The target is a bacterial HopJ type III effector protein, or possibly one domain of it. Its site is a mostly helical surface where hydrophobic side chains lie among polar and charged ones.

Target sequence: MAQSLLAQLKDGSAKFADVLAFIEARYQHTPTAFQNGTQLNAATENQGSAKVFSFAKIEGLNAENTLSLFAEHYASVLATPEATDHQNIRQFMQNGWDGIKFEGDALTAR

Starting antibody Fv: VH: EVQLVESGGVLVKPGGSLKLSCAASGFTFDDYWMSWVRQTPEKRLEWVATITSFGDYTYYTDDVKGRFTVSRDNARNNLFLQMSHLRSEDTGIYYCSRNMFPYRPGFWGRGTTLTVSS VL: DIQMTQSPTSLSVSVGETVTITCRISENAKNYLAWYQQKEGKSPQLLVYAASKLADGVPSRFSGSGSGTQYSLKINSLQSEDFGNYYCQHNTIGSSTFGGGTKVEIK

Predicted starting complex, target first:
Amino acid sequence: MAQSLLAQLKDGSAKFADVLAFIEARYQHTPTAFQNGTQLNAATENQGSAKVFSFAKIEGLNAENTLSLFAEHYASVLATPEATDHQNIRQFMQNGWDGIKFEGDALTAR
Amino acid sequence: EVQLVESGGVLVKPGGSLKLSCAASGFTFDDYWMSWVRQTPEKRLEWVATITSFGDYTYYTDDVKGRFTVSRDNARNNLFLQMSHLRSEDTGIYYCSRNMFPYRPGFWGRGTTLTVSS
Amino acid sequence: DIQMTQSPTSLSVSVGETVTITCRISENAKNYLAWYQQKEGKSPQLLVYAASKLADGVPSRFSGSGSGTQYSLKINSLQSEDFGNYYCQHNTIGSSTFGGGTKVEIK
Repeated sequence: MAQSLLAQLKDGSAKFADVLAFIEARYQHTPTAFQNGTQLNAATENQGSAKVFSFAKIEGLNAENTLSLFAEHYASVLATPEATDHQNIRQFMQNGWDGIKFEGDALTAR
Repeated sequence: EVQLVESGGVLVKPGGSLKLSCAASGFTFDDYWMSWVRQTPEKRLEWVATITSFGDYTYYTDDVKGRFTVSRDNARNNLFLQMSHLRSEDTGIYYCSRNMFPYRPGFWGRGTTLTVSS
Repeated sequence: DIQMTQSPTSLSVSVGETVTITCRISENAKNYLAWYQQKEGKSPQLLVYAASKLADGVPSRFSGSGSGTQYSLKINSLQSEDFGNYYCQHNTIGSSTFGGGTKVEIK
């Protein structure tokens, strides 16, 4: 089912809220701290990113398909290469999976 | 095995136009950003253009903006560089490069030679 | 605009010597720095990425180091197949810059 979501992201018909809804329909989320390159994320921060990275890991997605799950936020990063917002996206572009470290399981199957 | 094969480089007069091609094989083409890099007769390497995996964003070095267009055909595993208003300083060997910007710098093809001369 | 200065421009060395090539960048490159080797008549080949990570298949006599605005490539006990040109590269989203190159040739 991830392939259908990815196709909708590619053609622009899915947004980040749709990605989160897709994940939440299939997984129970537990707020979890994680490191992403130089971005340190507390369990109270950036949990949309925690969901995306955890889901992408479970599904075995490559780096580019993982970035696509950020939808319009990935597009914003690509359009503004010199900006410093969306650090979880920018850090993953720089380090890929090697920079990701979770303190626990952010997603468990329903 | 990963292969990138550039083609289309020829002798062209200043002001002319030319399209370069790069055929990719041995990997999933639409998982990667692709770039064009040129090497001048003085052996300098100059980045020319980059295109994202699905072709929705393109980036160019300043001196080719408005003259060059990078594109890709993911169904056929091809990368292209459409060039117009060619100048003598565009002379060089043009390489296509597979990369996961900025995650991992790329694998390079063998190059195709463009000469812009009267 | 990012400026990169690679030094030296050329080296004349003997087999077995240790070589160091330096790349200075006008801004903090944040370790997004790669090194390439180009042998005569061939395309560039990746040696090091992320400042210090050795690419697959590259001999351990090559190493990268540095941070911030200064990075180095070191070749310990240079071998005859190591002669050629060397380039550093810094990437950002939306741009890329190469050093001017270093020719390493046999003394």

Numbering is sequential along each chain. Target Ala75, Leu78, Ala79 and Met93 offer nonpolar surface, while Lys10, Glu64, Gln94 and Asp98 offer polar partners. Every structure here, and every gain or loss in binding, is calculated rather than measured. Each mutant is built from and compared with the reference, the best design up to that point.

## Mutant 1

Heavy-chain Y57F + Y103F is predicted to strengthen binding. In CDR-H2, Phe57 gives up the tyrosine's hydrogen bond to the backbone of target Ala75 but still covers Ala75, Leu78 and Ala79. In CDR-H3, the ring at 103 moves from target Asn95 and Gly96 to Met93 and Gln94. Less polar rings may suit these surfaces, though neither replacement is tested alone. Both carry forward into the new reference.

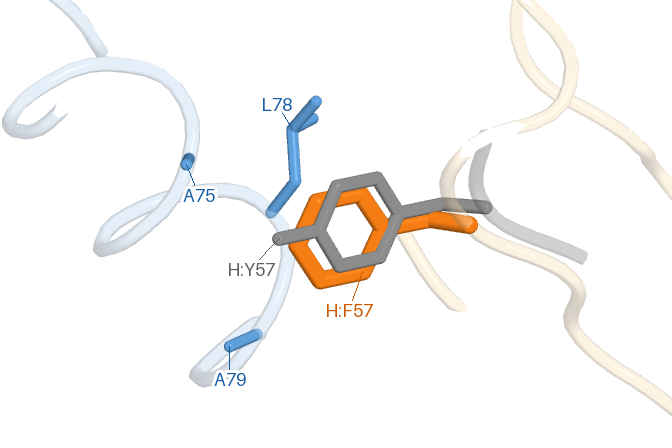
Heavy-chain Y57F beside target Ala75, Leu78 and Ala79, with the old side chain gray, the new one orange and target residues blue. Throughout, dashed lines are the polar contacts of just the one model drawn; only those that persist from model to model count as bonds in the text.

## Mutant 2

Heavy-chain D30S + F57D is a much poorer predicted binder, with no reliable placement on the target. Asp30 has no persistent contact to lose, whereas Phe57 covers target Ala75, Leu78 and Ala79. Putting a carboxylate against that nonpolar patch is the likelier cause.

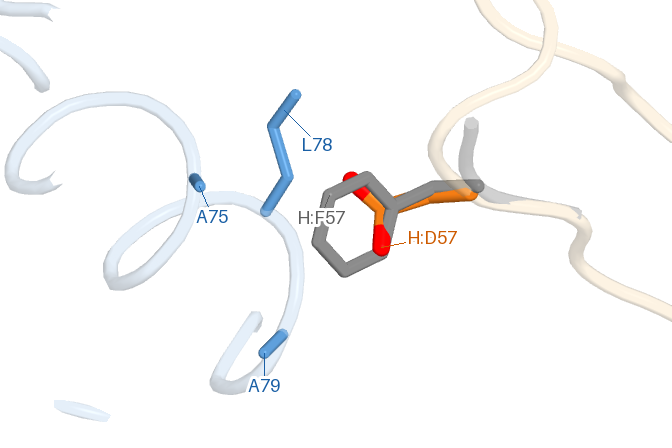
Heavy-chain F57D overlaid on the reference pose, with target Ala75, Leu78 and Ala79.

## Mutant 3

Heavy-chain F57Y + F103R is inferior by the score. Tyr57 regains its hydrogen bond to the target Ala75 backbone but stops packing against that residue. Arg103 only grazes target Gln94, where phenylalanine rests on both Met93 and Gln94. The restored bond apparently cannot make up for the lost packing.

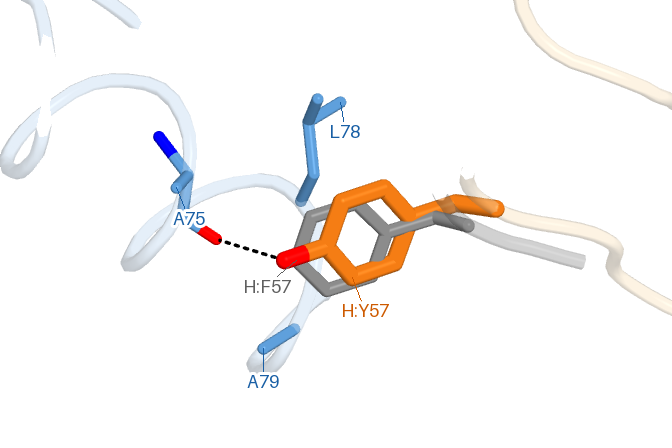
Heavy-chain F57Y near target Ala75, Leu78 and Ala79.

## Mutant 4

Heavy-chain F101W + F103W, both in CDR-H3, is predicted to weaken binding. Phe101 touches target Ala63, Glu64, Leu67 and Met93, but tryptophan retains only Ala63 and Met93. Trp103 keeps the same partners, and light-chain Tyr32 gains a hydrogen bond to the target Gln94 backbone. The larger ring may fit less snugly at 101.

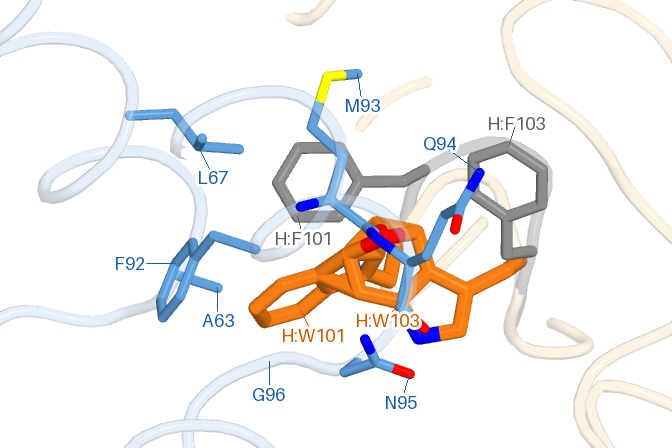
Heavy-chain F101W + F103W, with target Ala63, Leu67, Met93 and Gln94 among the residues drawn.

## Mutant 5

With heavy-chain Y59K + F103L, predicted binding is far weaker and the pose is uncertain. In the reference, CDR-H2 Tyr59 hydrogen-bonds to the backbone of target Leu78 and leans on Pro81, while Phe103 covers target Met93 and Gln94. Losing either ring could be responsible.

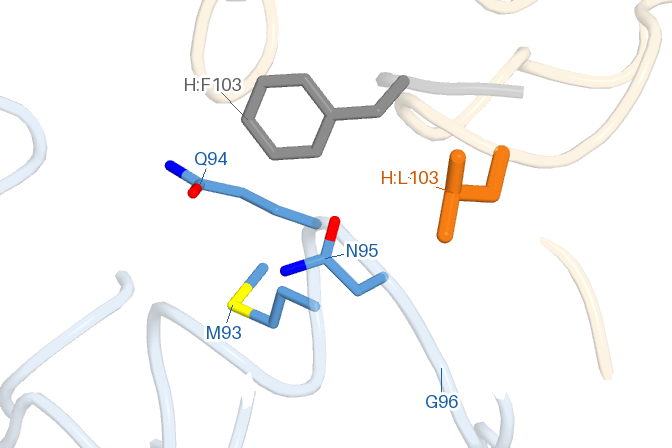
Heavy-chain F103L overlaid on the reference pose, with target Met93, Gln94, Asn95 and Gly96.

## Mutant 6

Heavy-chain T52D + F57L scores far below the reference and has no dependable pose. Thr52, in CDR-H2, just brushes target Leu78, so aspartate would put a charge beside a hydrophobic side chain. Leucine at 57 remains nonpolar but may not cover the patch as a flat ring does.

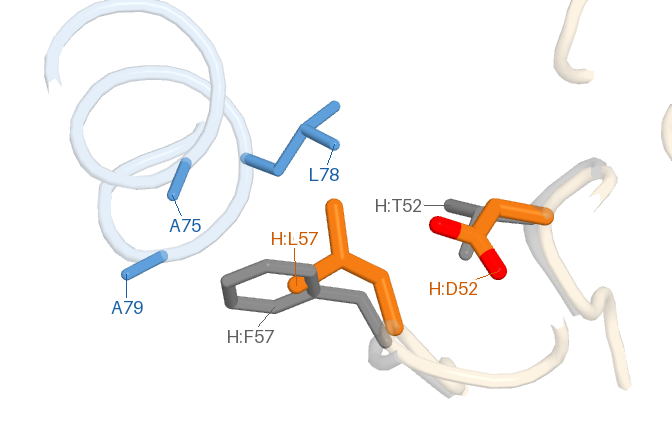
Heavy-chain T52D + F57L overlaid on the reference pose, with target Ala75, Leu78 and Ala79.

## Mutant 7

Heavy-chain F57Y + F103Y with light-chain S95P is markedly inferior by the score, and its placement is unreliable. This amounts to the starting design plus a proline in CDR-L3, which casts suspicion on the proline. Light-chain Ser95 has no lasting target contact, so any effect may come through loop shape.

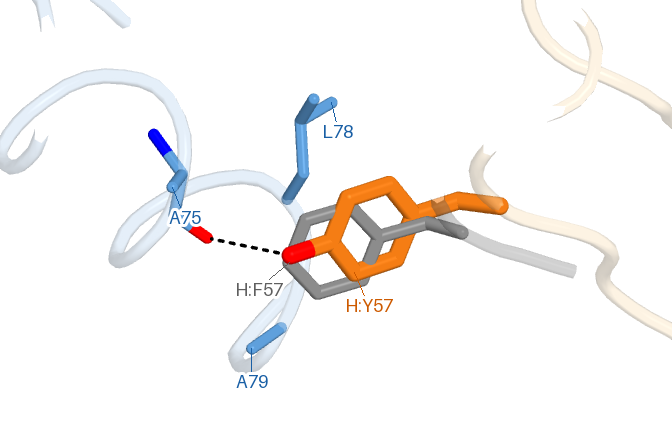
Heavy-chain F57Y with target Ala75, Leu78 and Ala79.

## Mutant 8

Heavy-chain D31T + F54R + F57V is predicted to weaken binding greatly. In CDR-H1, Thr31 loses the aspartate's hydrogen bond to target Asn62 and only skims Glu64 and Asn65. Arg54 still lies against target Lys10, now pairing like charges, and Val57 reaches only Leu78. Heavy-chain Ser53 gains a hydrogen bond to target Glu64, but Tyr59 leaves Pro81. All three replacements could contribute.

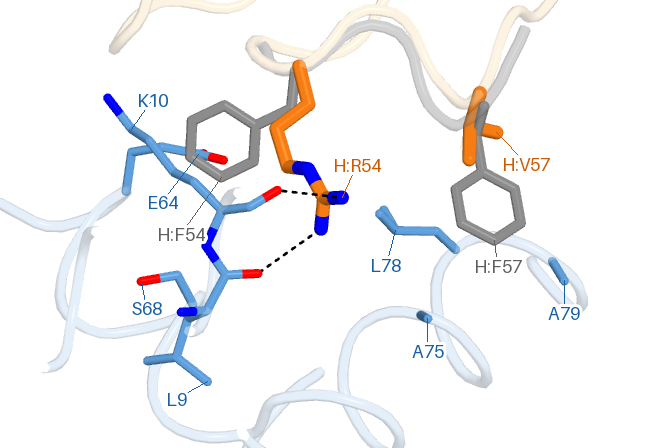
Heavy-chain F54R + F57V, with target Lys10, Ala75, Leu78 and Ala79 among the residues drawn.

## Mutant 9

Light-chain Y32F + K53L gives a far poorer predicted binder. In CDR-L1, Phe32 stays against target Gln94 but cannot hydrogen-bond to it. In CDR-L2, Leu53 loses the lysine's salt bridge to target Asp98 and finds no other partner. The charge pair may be the costlier loss, but the two are not separated.

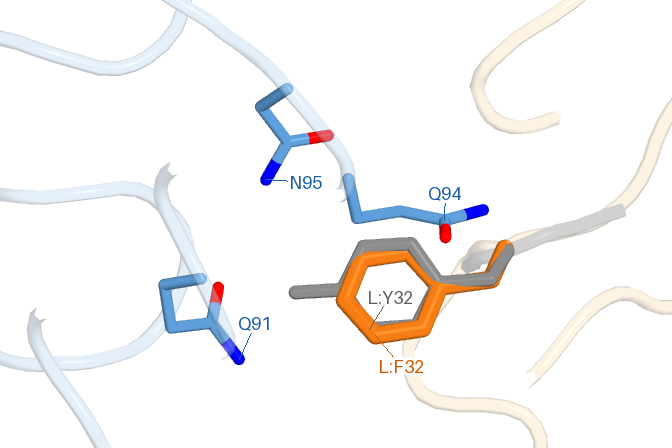
Light-chain Y32F near target Gln91, Gln94 and Asn95, with the reference laid onto the new pose.

## Mutant 10

Heavy-chain T52S + S53R is far inferior by the score. Thr52 grazes target Leu78 and Ser53 sits against Glu64, but neither new residue holds a contact. The binder shifts, separating heavy-chain Asp31, Trp33 and Tyr59 from target Asn62, Met93 and Pro81, respectively. Arginine may be too bulky here, despite the nearby negative charge.

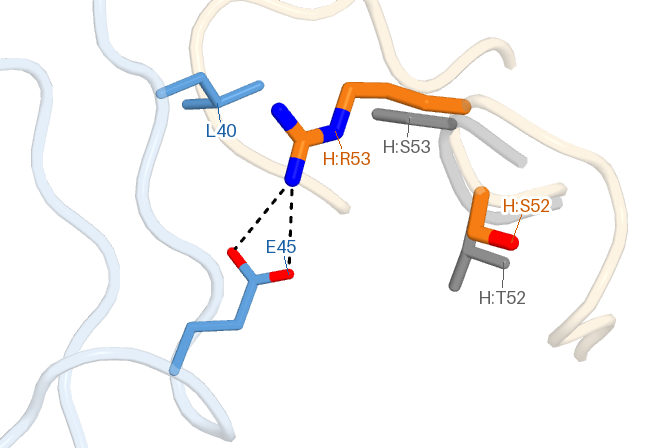
Heavy-chain T52S + S53R with target Leu40 and Glu45, the reference laid onto the new pose.

## Mutant 11

Heavy-chain W33N with light-chain Y32S is a poorer predicted binder. The CDR-H1 tryptophan spans target Leu78 and Met93, whereas asparagine merely brushes Glu64. Light-chain Ser32 no longer reaches target Gln94. Heavy-chain Phe103 trades target Gln94 for Leu78, and Ser53 and Tyr59 lose packing too. Small polar residues probably cannot fill the space these rings leave.

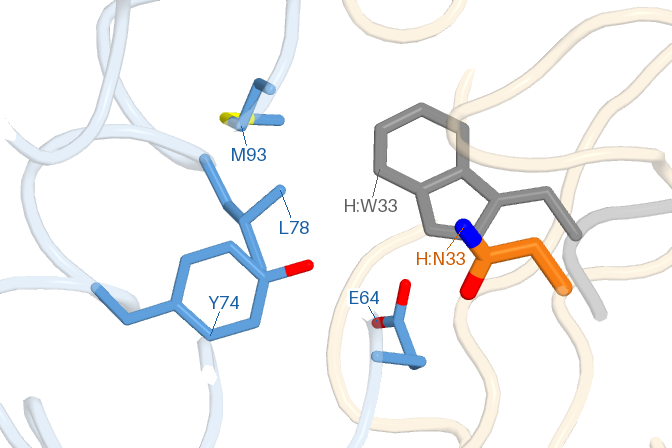
Heavy-chain W33N with target Glu64, Tyr74, Leu78 and Met93.

## Mutant 12

For heavy-chain F101V with light-chain I93W, predicted binding falls sharply and no trustworthy pose emerges. Valine may be too short for the Phe101 contacts around target Leu67 and Met93. Tryptophan may crowd target Pro81 and Met93, where the CDR-L3 isoleucine sits in the reference.

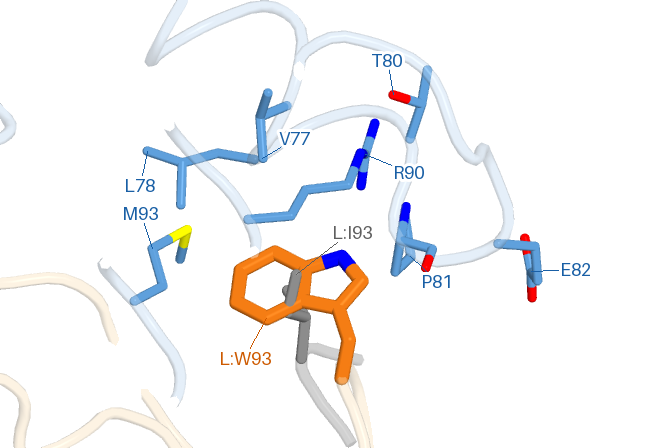
Light-chain I93W, with target Pro81, Arg90 and Met93 among the residues drawn.

## Mutant 13

Heavy-chain F57L with light-chain Y32I is predicted to weaken binding severely, leaving the pose in doubt. The pair removes one ring from the target Leu78 patch and another from Gln94. Hydrophobic character alone may not be enough at these positions.

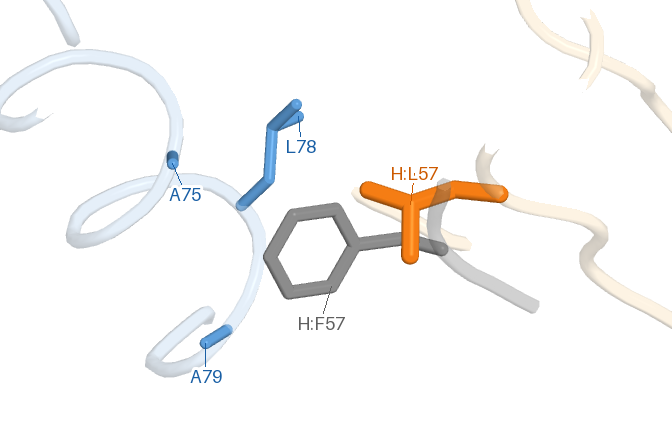
Heavy-chain F57L beside target Ala75, Leu78 and Ala79.

## Mutant 14

Heavy-chain W33F + S53P with light-chain I93W is a much poorer predicted binder and cannot be placed reliably. The replacements shrink the ring on target Leu78 and Met93, constrain the backbone beside Glu64, and add bulk by Pro81. Light-chain Trp93 again accompanies a large drop, though never on its own.

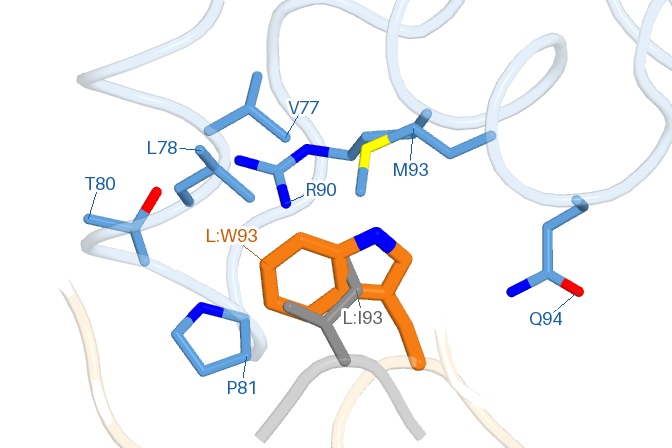
Light-chain I93W, with target Leu78, Pro81, Met93 and Gln94 among the residues drawn.

## Mutant 15

Heavy-chain T52V + G55M with light-chain N31K is superior by the score. Val52 packs against target Leu78, which threonine only grazes, and Met55 reaches target Tyr74 and Ala75, where glycine has no contact. Light-chain position 31 stays clear of the target before and after.

Heavy-chain Asp31 gains a salt bridge to target Lys10, Ser53 a hydrogen bond to Glu64, and Phe54 contact with Ser68, although Tyr59 leaves Pro81. A more hydrophobic CDR-H2 plausibly seats the heavy chain better. All three replacements join the reference.

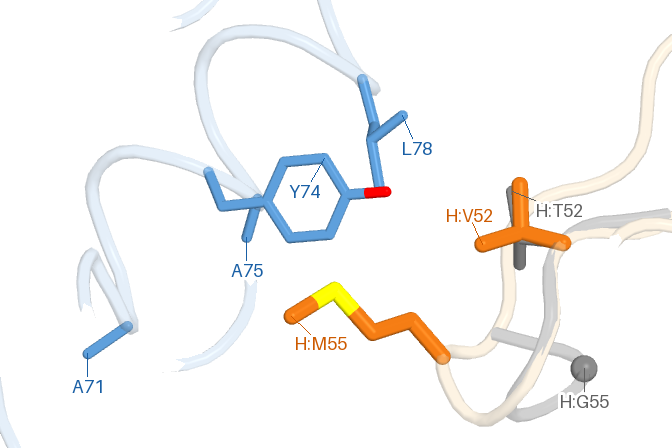
Heavy-chain T52V + G55M with target Ala71, Tyr74, Ala75 and Leu78, the previous reference laid onto the new pose.

## Mutant 16

Heavy-chain V52T + M55E + F57Y is predicted to weaken binding substantially. Thr52 still meets target Leu78, and Tyr57 keeps its packing while bonding to the Ala75 backbone. Glu55, however, loses the methionine's contacts with target Tyr74 and Ala75, and the salt bridge from heavy-chain Asp31 to target Lys10 disappears. Added polarity seems a poor match for this surface.

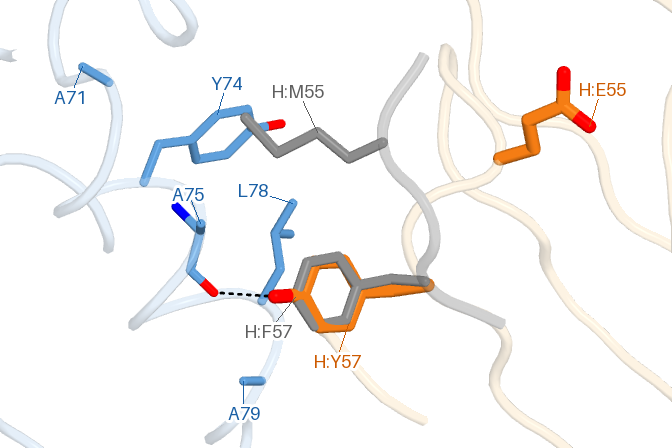
Heavy-chain M55E + F57Y with target Ala71, Tyr74, Ala75, Leu78 and Ala79.

## Mutant 17

Heavy-chain Y32S with light-chain Y32W is a better predicted binder. Heavy-chain position 32 has no steady contact in either form. Light-chain Trp32 rests on target Gln94 without the tyrosine's hydrogen bond, suggesting that bond is dispensable. Heavy-chain Phe54 leaves target Glu64 and gains Ala71, Ala75 and Leu78, while Met55 leaves Tyr74 and Ala75. The contacts do not reveal which replacement drives this rearrangement. Both are kept.

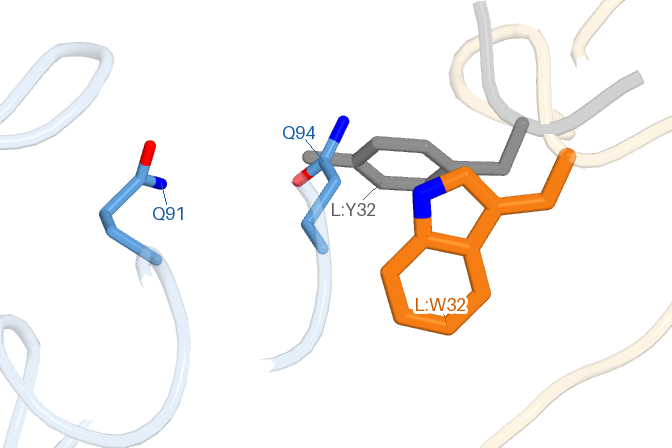
Light-chain Y32W beside target Gln91 and Gln94.

## What the target wants

Mutant 17 is the best design overall, far superior to the start by the score and with a confidently modelled interface. It carries heavy-chain Y32S + T52V + G55M + Y57F + Y103F and light-chain N31K + Y32W.

Final sequence: VH: EVQLVESGGVLVKPGGSLKLSCAASGFTFDDSWMSWVRQTPEKRLEWVATIVSFMDFTYYTDDVKGRFTVSRDNARNNLFLQMSHLRSEDTGIYYCSRNMFPFRPGFWGRGTTLTVSS VL: DIQMTQSPTSLSVSVGETVTITCRISENAKKWLAWYQQKEGKSPQLLVYAASKLADGVPSRFSGSGSGTQYSLKINSLQSEDFGNYYCQHNTIGSSTFGGGTKVEIK

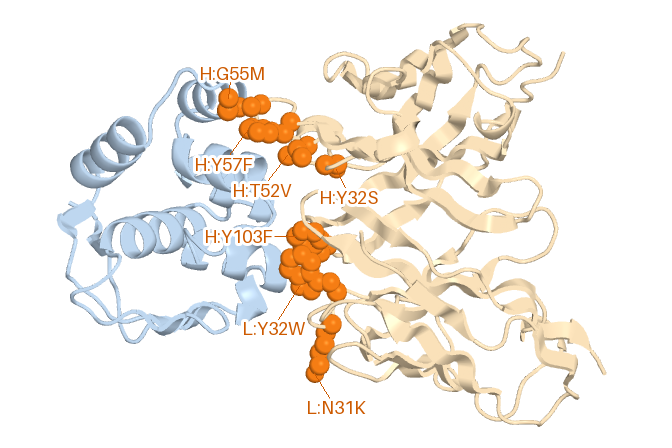
The final complex, with the target pale blue, the binder pale orange and side chains that differ from the start as orange spheres.

The predictions favor aromatic cover for the target's nonpolar surface. Heavy-chain Phe54 and Phe57 lie over target Ala75 and Leu78, Trp33 spans Leu78 and Met93, and Phe101 meets Leu67 and Met93. On the light chain, Ile93 fits against target Pro81 and Met93, and a broad ring at 32 suits Gln94. Heavy-chain Val52, Met55 and Phe103 belong to favored combinations, although in the final model only Met55 has a clear contact, packing on target Gly12 and forming a backbone hydrogen bond with Lys10.

Polar contacts complete the modelled interface. Heavy-chain Asp31 pairs with target Lys10 and Asn62, Trp33 and the small Ser53 hydrogen-bond to Glu64, and Tyr59 bonds to the Leu78 backbone. Light-chain Lys53, which pairs with target Asp98 in an earlier reference, also seems worth keeping.

The predictions disfavor new charges in CDR-H2, non-aromatic residues at heavy-chain 57 or light-chain 32, resizing heavy-chain Trp33 or Phe101, tryptophan at light-chain 93, and proline at heavy-chain 53 or light-chain 95. Because the replacements come in groups, these preferences are inferences from combinations.